Side-chain changes in a minibinder against an Alteromonadales methyltransferase domain protein

A tryptophan in a loop is the most distinctive residue of this site on the target, a methyltransferase domain-containing protein from Alteromonadales. Beside the loop runs a helix presenting a serine, several nonpolar side chains and an arginine. All structures and binding effects here were predicted by computation, and none was measured.

The target sequence was: MSFCQNWDNLYRASQHMSIWPWSVVVAASLRHTQLRNADENFRVLEVGCGAGANFPFFLSYCKNVYGIDGSEFIINQLKSRFPDIADTLFTGDFTQPWPFENDFDLIVDRGASVHNPTASIEKYLKQAFERLKPGGILLVTDWFSTTHSDYDKAPVSIDKYTKTGYTSGSFAEVGNVNFFDEPLIRNLVSAFEIISLTHGCDEDIASGHKHACWNMILRKPQHEK

The starting binder, 63 residues long, was: PTAKQRRQLEELHAKAFQNFIDNVGDDDKERDALRIYDAIINILEHNLDIDDSVIEYYRRKRQ

The predicted pose of the binder on its target:
Amino acid sequence: MSFCQNWDNLYRASQHMSIWPWSVVVAASLRHTQLRNADENFRVLEVGCGAGANFPFFLSYCKNVYGIDGSEFIINQLKSRFPDIADTLFTGDFTQPWPFENDFDLIVDRGASVHNPTASIEKYLKQAFERLKPGGILLVTDWFSTTHSDYDKAPVSIDKYTKTGYTSGSFAEVGNVNFFDEPLIRNLVSAFEIISLTHGCDEDIASGHKHACWNMILRKPQHEK
Amino acid sequence: PTAKQRRQLEELHAKAFQNFIDNVGDDDKERDALRIYDAIINILEHNLDIDDSVIEYYRRKRQ
Repeated sequence: MSFCQNWDNLYRASQHMSIWPWSVVVAASLRHTQLRNADENFRVLEVGCGAGANFPFFLSYCKNVYGIDGSEFIINQLKSRFPDIADTLFTGDFTQPWPFENDFDLIVDRGASVHNPTASIEKYLKQAFERLKPGGILLVTDWFSTTHSDYDKAPVSIDKYTKTGYTSGSFAEVGNVNFFDEPLIRNLVSAFEIISLTHGCDEDIASGHKHACWNMILRKPQHEK
Repeated sequence: PTAKQRRQLEELHAKAFQNFIDNVGDDDKERDALRIYDAIINILEHNLDIDDSVIEYYRRKRQ
């Protein structure tokens, strides 16, 4: 399947959604994995894959692309758009036991696990670690930071780090939002080698509002030490 | 963008994406390619009204 054909199908199938590969996913995948040189055994999973914006990118390099998302509607749309991988697209909660047994060279978590309570994120990370091949990469982006202005403004706290019930702003109607500090991150990912851990913070000077998040690239040790 | 402009931008986006992919790892070239890639996506995602000179600008940048 050519990359140009995948792009054309995505543009024609969507009215209102981001269907373009995320640059942070593309760069990290090419820099830190063998995706560019994938053999027939290279395997990628995206958890919380949504509309599959990254799938055309993955599929231009490898055939073994897996996706899991809680929306049956979105998964059915993905199966229609990507019939060659329909058998590896699953409806499910990725913080629960996965409905497949394969191990992965790359697992992508683009703004997905952040919408879960801390305990659920911990369960998910243990499963992701177990299901990575030795030397495999877990890419996690858009984990919100406790320095984010909305951390202290939530109407409801599920736990110290998990907030919900926002009625306005960026987090209205998105359910749970977990906010992380560095100690929590290091505890949650302690089994991984940290290849990259970055913290970004943008402040709107007029309002003083801070948007802050973490991005990380994690590797399962090649010799499980 | 108009329907014609959208098709032109989708073609330019595909070329910008390939250029970004080809330059991952070269800090300066990767950053320059990324700016073009993201700019085209911004127009398409937000359905911004543009003049045809924007199309010509991005044609020139890919050379």

The binder's first helix lay across target Val26, Leu30 and Phe57, and its first two helices both touched target Trp20. Each variant was made from the working design, meaning the best so far, and compared with it.

The Phe20Leu variant's predicted grip on the target was far tighter than before. Both side chains at this first-helix position rested against target Ser23 and Val26. The new contacts were in the second helix, where binder Asp27 formed a salt bridge to target Arg31, and binder Leu34 and Tyr37 reached target Ser23. The smaller leucine may have let that helix settle closer. The change was kept.

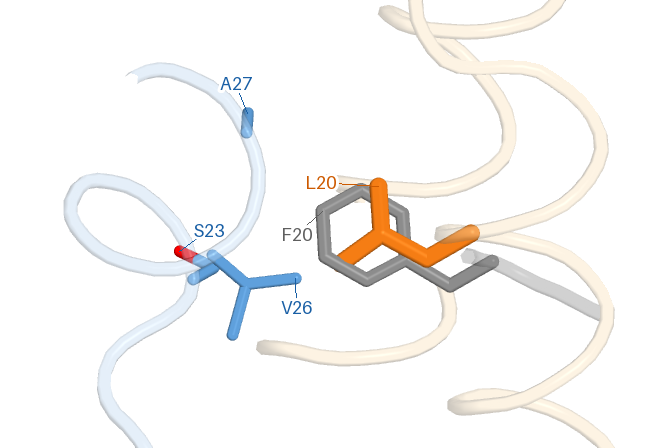
Phe20Leu, with the old side chain in gray, the new one in orange, and target Ser23, Val26 and Ala27 in blue. Only one of the repeated predictions is pictured each time, with dashes for its possible hydrogen bonds; the discussion ignores those that don't recur across predictions.

For Ile41Arg, in the second helix, the computed binding outlook was positive. Isoleucine had simply leaned on target Trp20. Arginine lay along target Trp20, Pro21 and Trp22 and hydrogen-bonded to Ser18 and the backbone of Trp20 and Pro21. A long stem ending in hydrogen-bond donors plausibly suited a loop offering both rings and backbone oxygens. This change was carried forward too.

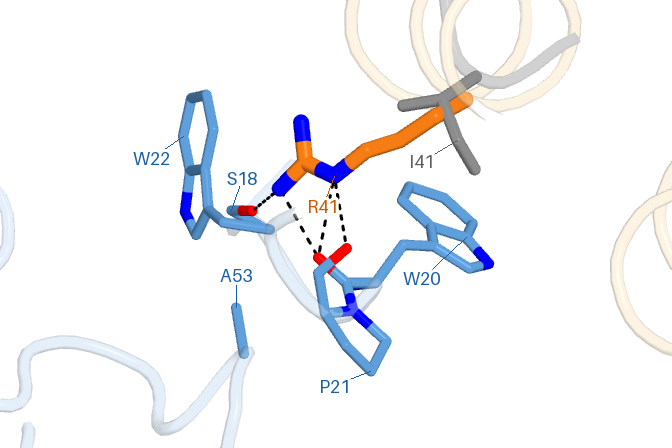
Ile41Arg beside target Ser18, Trp20, Pro21 and Trp22.

With Asp27Glu + Arg41Met, modelled association was strongly disfavored relative to the working design. In the second helix, Glu27 did not sustain the aspartate's salt bridge to target Arg31, while Met41 touched target Trp20 without the arginine's hydrogen bonds. Either loss could have mattered, and this variant could not separate them.

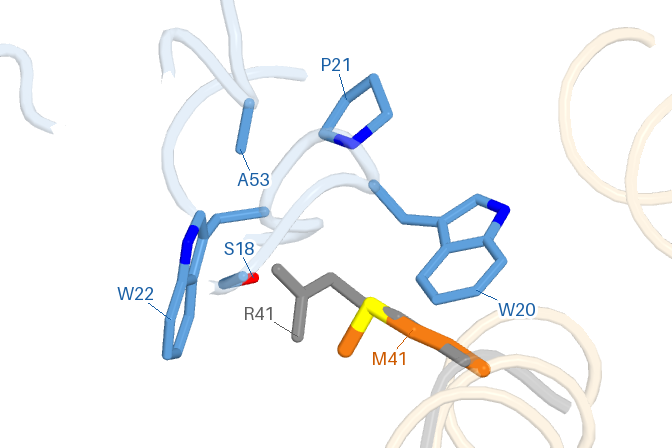
The Arg41Met change of the pair, with target Ser18, Trp20, Pro21 and Trp22.

Leu20Pro brought a large decrease in predicted binding. Leucine had sat against target Ser23 and Val26, whereas the proline variant could not be placed reliably. Proline lacks the backbone amide hydrogen that a helix uses, so it probably disturbed the first helix.

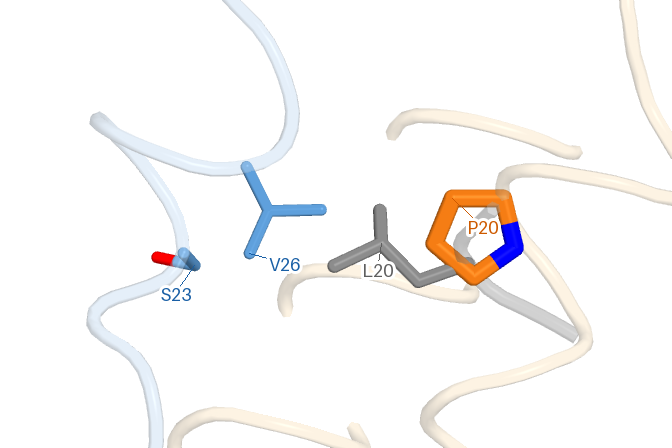
Leu20Pro laid onto the earlier design's pose, near target Ser23 and Val26.

The Arg41Tyr variant was expected to hold the target more loosely. Tyrosine met target Trp20 but gave up the hydrogen bonds to the loop and the contacts with Pro21 and Trp22. A ring against the tryptophan apparently could not make up for them.

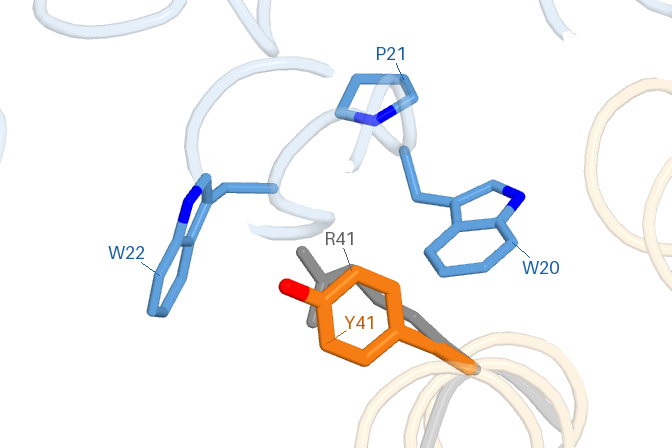
Arg41Tyr, with the old binder laid onto the new pose, by target Trp20, Pro21 and Trp22.

The predicted outlook for Glu45Phe was strongly negative. This second-helix glutamate had hydrogen-bonded to target Ser18. Phenylalanine only grazed that serine, and the binder shifted, suggesting that a bulky ring with no polar group was a poor partner for the hydroxyl.

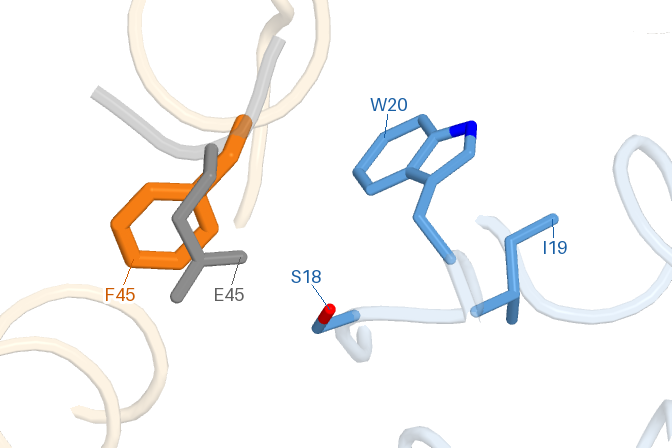
Glu45Phe near target Ser18, Ile19 and Trp20.

For the binder carrying Phe17Leu, computed association was favored over the working design. From the first helix, phenylalanine had touched target Pro21, Val26 and Phe57, and leucine retained only Val26. However, binder Glu10 now reached target Trp20, and binder Ile21 reached target Phe57. Less bulk here may have let the neighbors fit better. Leu17 joined the working design.

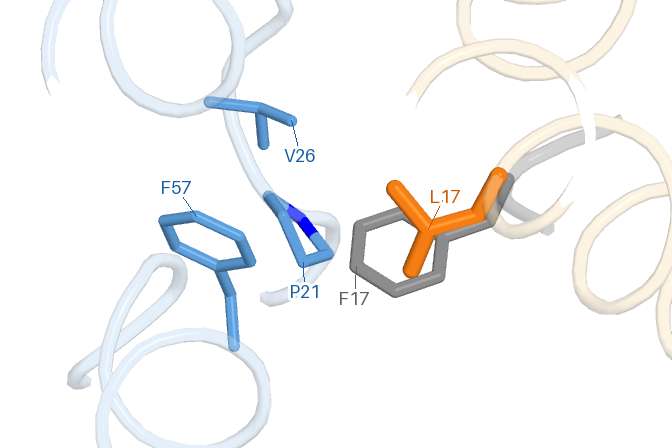
Phe17Leu among target Pro21, Val26 and Phe57.

Arg41Met alone produced a large drop in predicted binding. Methionine kept contact with target Trp20 but could not replace the arginine's hydrogen bonds. The pose moved, and although binder Leu17 gained target Pro21, binder Glu10 lost target Trp20, binder Tyr37 stopped resting on target Pro21, and binder Glu45 lost its hydrogen bond to target Ser18. The arginine seemed to help hold the surrounding interface in place.

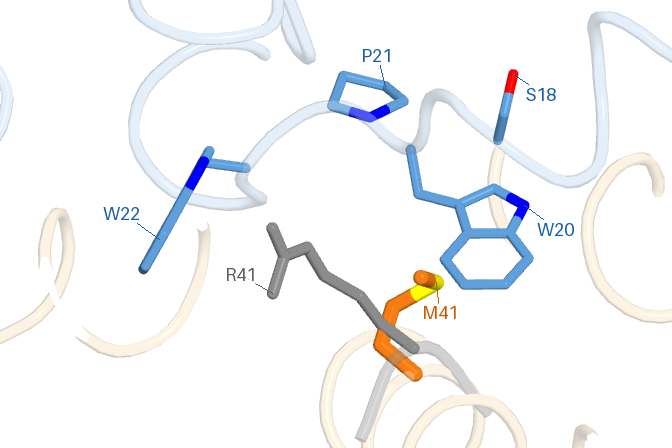
Arg41Met beside target Ser18, Trp20, Pro21 and Trp22.

The His13Tyr variant's modelled grip was far looser. Either ring at this first-helix position contacted target Trp20, but with tyrosine the binder shifted, and target Pro21 gained contact with binder Leu17 while losing its packing against binder Arg41. The larger ring may not have fitted the original arrangement.

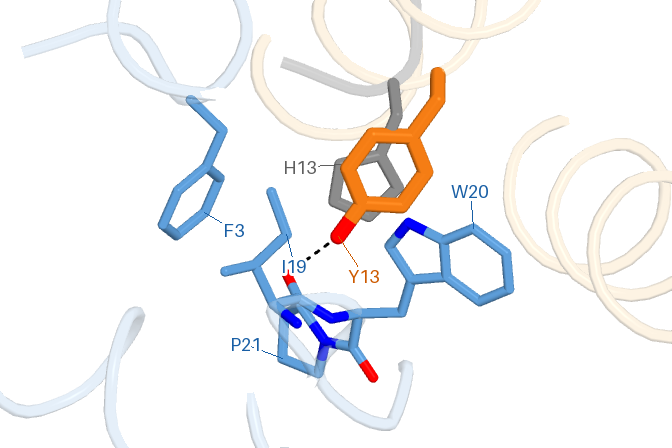
His13Tyr with target Phe3, Ile19, Trp20 and Pro21.

For Leu17Gly, the computed outlook was sharply negative. The leucine's contact with target Val26 disappeared. Binder Glu10 also left target Trp20, binder Arg41 no longer lay against target Pro21, and binder Glu45 lost its hydrogen bond to target Ser18. Glycine probably left a gap and may also have made the helix less stable.

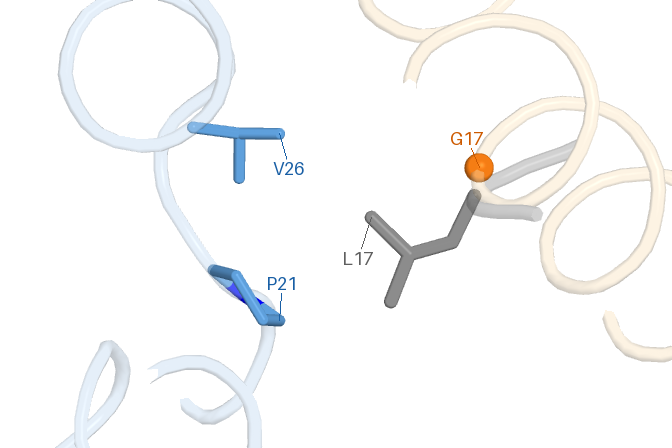
Leu17Gly opposite target Pro21 and Val26.

With Arg41Trp, predicted association was about on par with the working design. The new tryptophan touched target Trp20 and Trp22 and preserved hydrogen bonding to the backbone of Trp20 and Pro21. The bond to target Ser18 went, as did packing on target Pro21 from binder positions 41 and 37. Since indole is a neutral donor, reaching the backbone appeared to matter more than positive charge. Arg41 stayed.

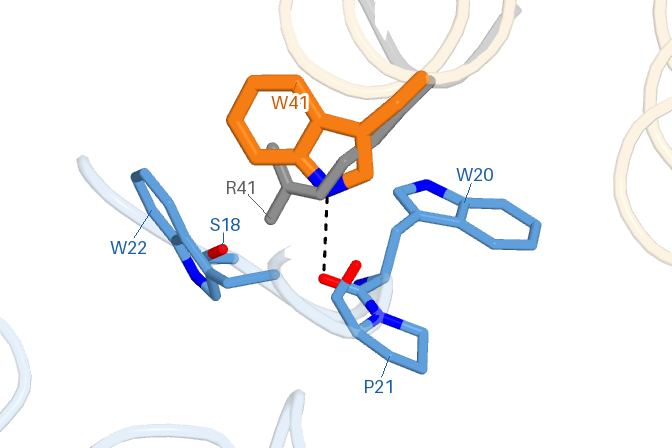
Arg41Trp alongside target Ser18, Trp20, Pro21 and Trp22.

Leu17Asp caused a large decrease in computed binding. Leucine had covered target Val26, and with aspartate no dependable pose emerged. The likely cost was putting a charge against a nonpolar surface.

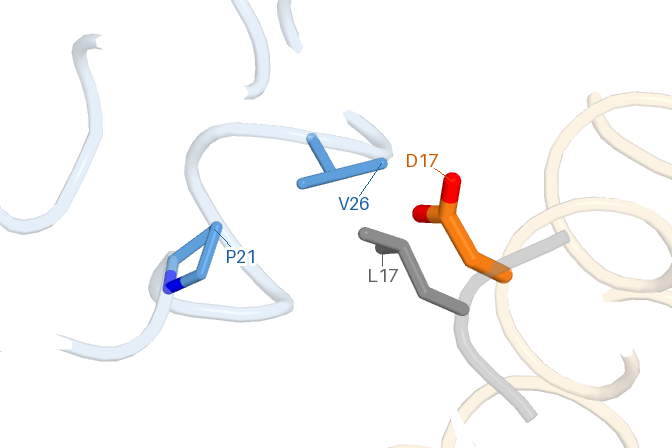
Leu17Asp with target Pro21 and Val26.

The Glu10Leu + His13Tyr variant was predicted to grip far more loosely. Both first-helix positions still touched target Trp20, and Tyr13 added target Pro21, but the pose shifted. His13Tyr had already fared badly alone, so the leucine's own effect remained unclear.

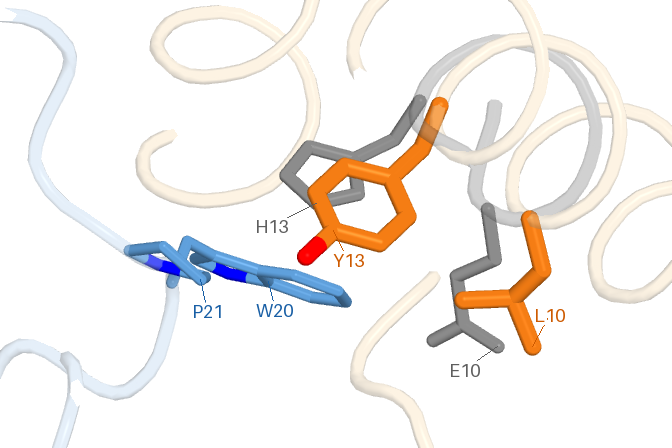
Glu10Leu + His13Tyr next to target Trp20 and Pro21.

The modelled outlook for Glu10Phe was strongly negative. Phenylalanine touched target Trp20, as glutamate had, and binder Ile50, Ile55 and Tyr58 picked up target Ile19, Arg81 and Pro56, respectively. These contacts did not explain the decline.

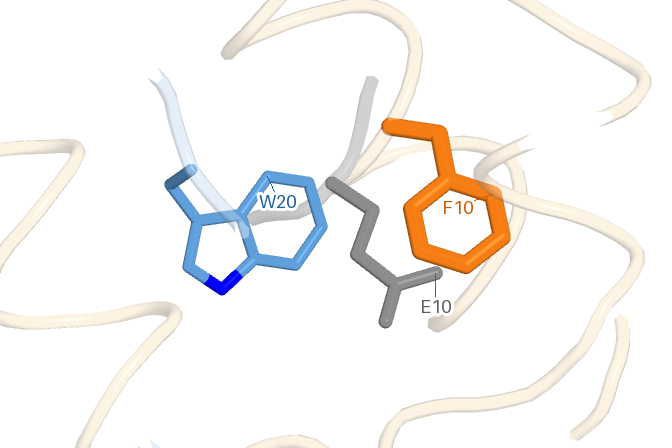
Glu10Phe beside target Trp20.

For Leu34Ala + Arg62Leu, predicted association was favored over the working design. Binder position 34, in the second helix, only brushed target Ser23 before and after, and position 62, in the third, had no lasting target contact with either side chain. Binder Arg41 lost its packing against target Pro21. The contacts offered no explanation for the gain, and neither change could be credited alone. Both were kept.

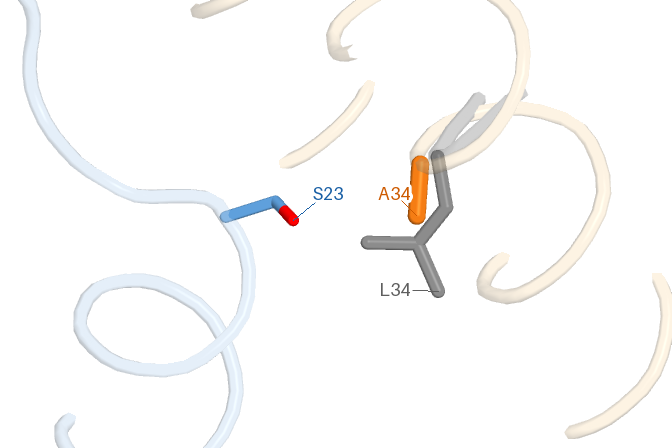
The Leu34Ala change of the pair, near target Ser23.

Ile21Phe decreased predicted binding. In the first helix, phenylalanine retained the isoleucine's contacts with target Leu30 and Phe57 and its backbone hydrogen bond to target Arg36, and added target Val26, Ser60 and Tyr61. Meanwhile binder Leu17 lost target Val26, so the ring may have won its wider reach by crowding out a neighbor.

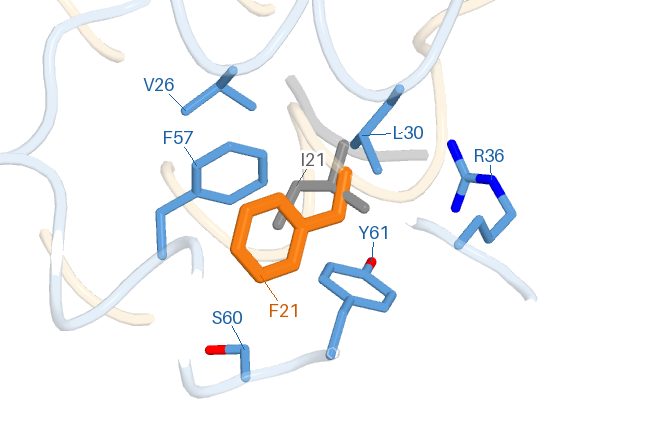
Ile21Phe among target Val26, Leu30, Arg36, Phe57, Ser60 and Tyr61.

The Arg41Leu variant's computed hold was looser than before. Leucine touched only target Trp20 and made no hydrogen bonds to the loop. Nearby, binder Glu45 moved its packing from target Ser18 to Trp20, which binder Glu10 left. New contacts from binder Leu17 to target Pro21 and binder Glu30 to target Ala27 apparently did not compensate.

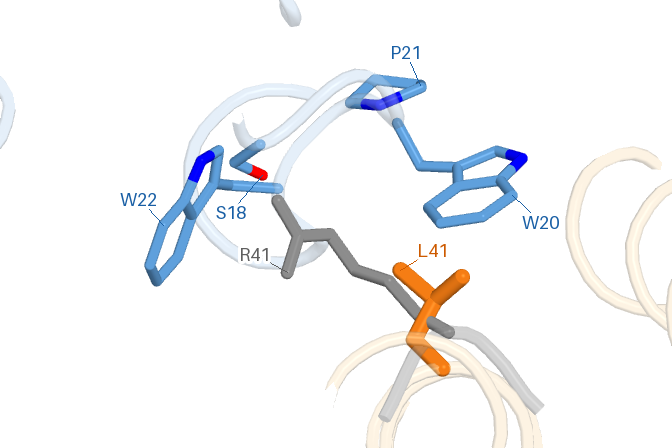
Arg41Leu by target Ser18, Trp20, Pro21 and Trp22.

The best design overall carried Phe17Leu + Phe20Leu + Leu34Ala + Ile41Arg + Arg62Leu. It was predicted to bind far better than the start, with a confidently modelled interface.

Its sequence was: PTAKQRRQLEELHAKALQNLIDNVGDDDKERDAARIYDAIRNILEHNLDIDDSVIEYYRRKLQ

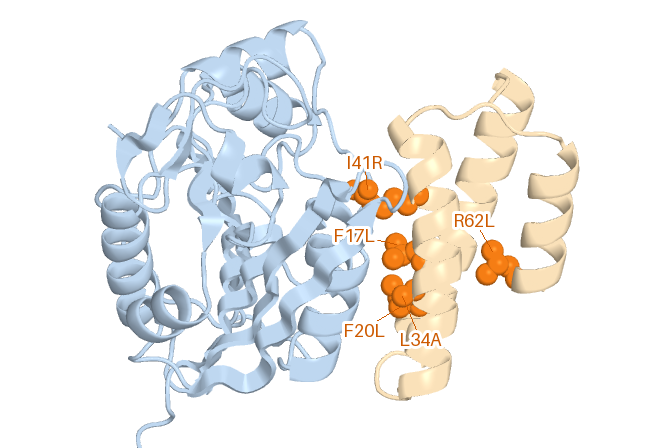
The whole final complex, with the target in pale blue, the binder in pale orange, and side chains that differ from the start as orange spheres.

At the target's Trp20 loop, the predictions favored a side chain at binder position 41 that could both lie against the rings and hydrogen-bond to the backbone. Arginine did so and tryptophan served about equally, while isoleucine, leucine, methionine and tyrosine fell short. Around it, binder Glu10, His13 and Leu44 flanked target Trp20, and binder Tyr37, Asp38 and Glu45 hydrogen-bonded to the target's Pro21 backbone, Ser23 and Ser18, respectively.

Over target Val26, Ala27, Leu30 and Phe57, the predictions favored medium-sized aliphatic side chains, supplied by binder Leu17, Leu20 and Ile21 with Val24 alongside. Binder Asp27 and Glu30 paired with target Arg31 at the edge. The choices to avoid, on these predictions, were phenylalanine at binder positions 10, 17, 20, 21 or 45, tyrosine at 13, glycine or aspartate at 17, and proline at 20.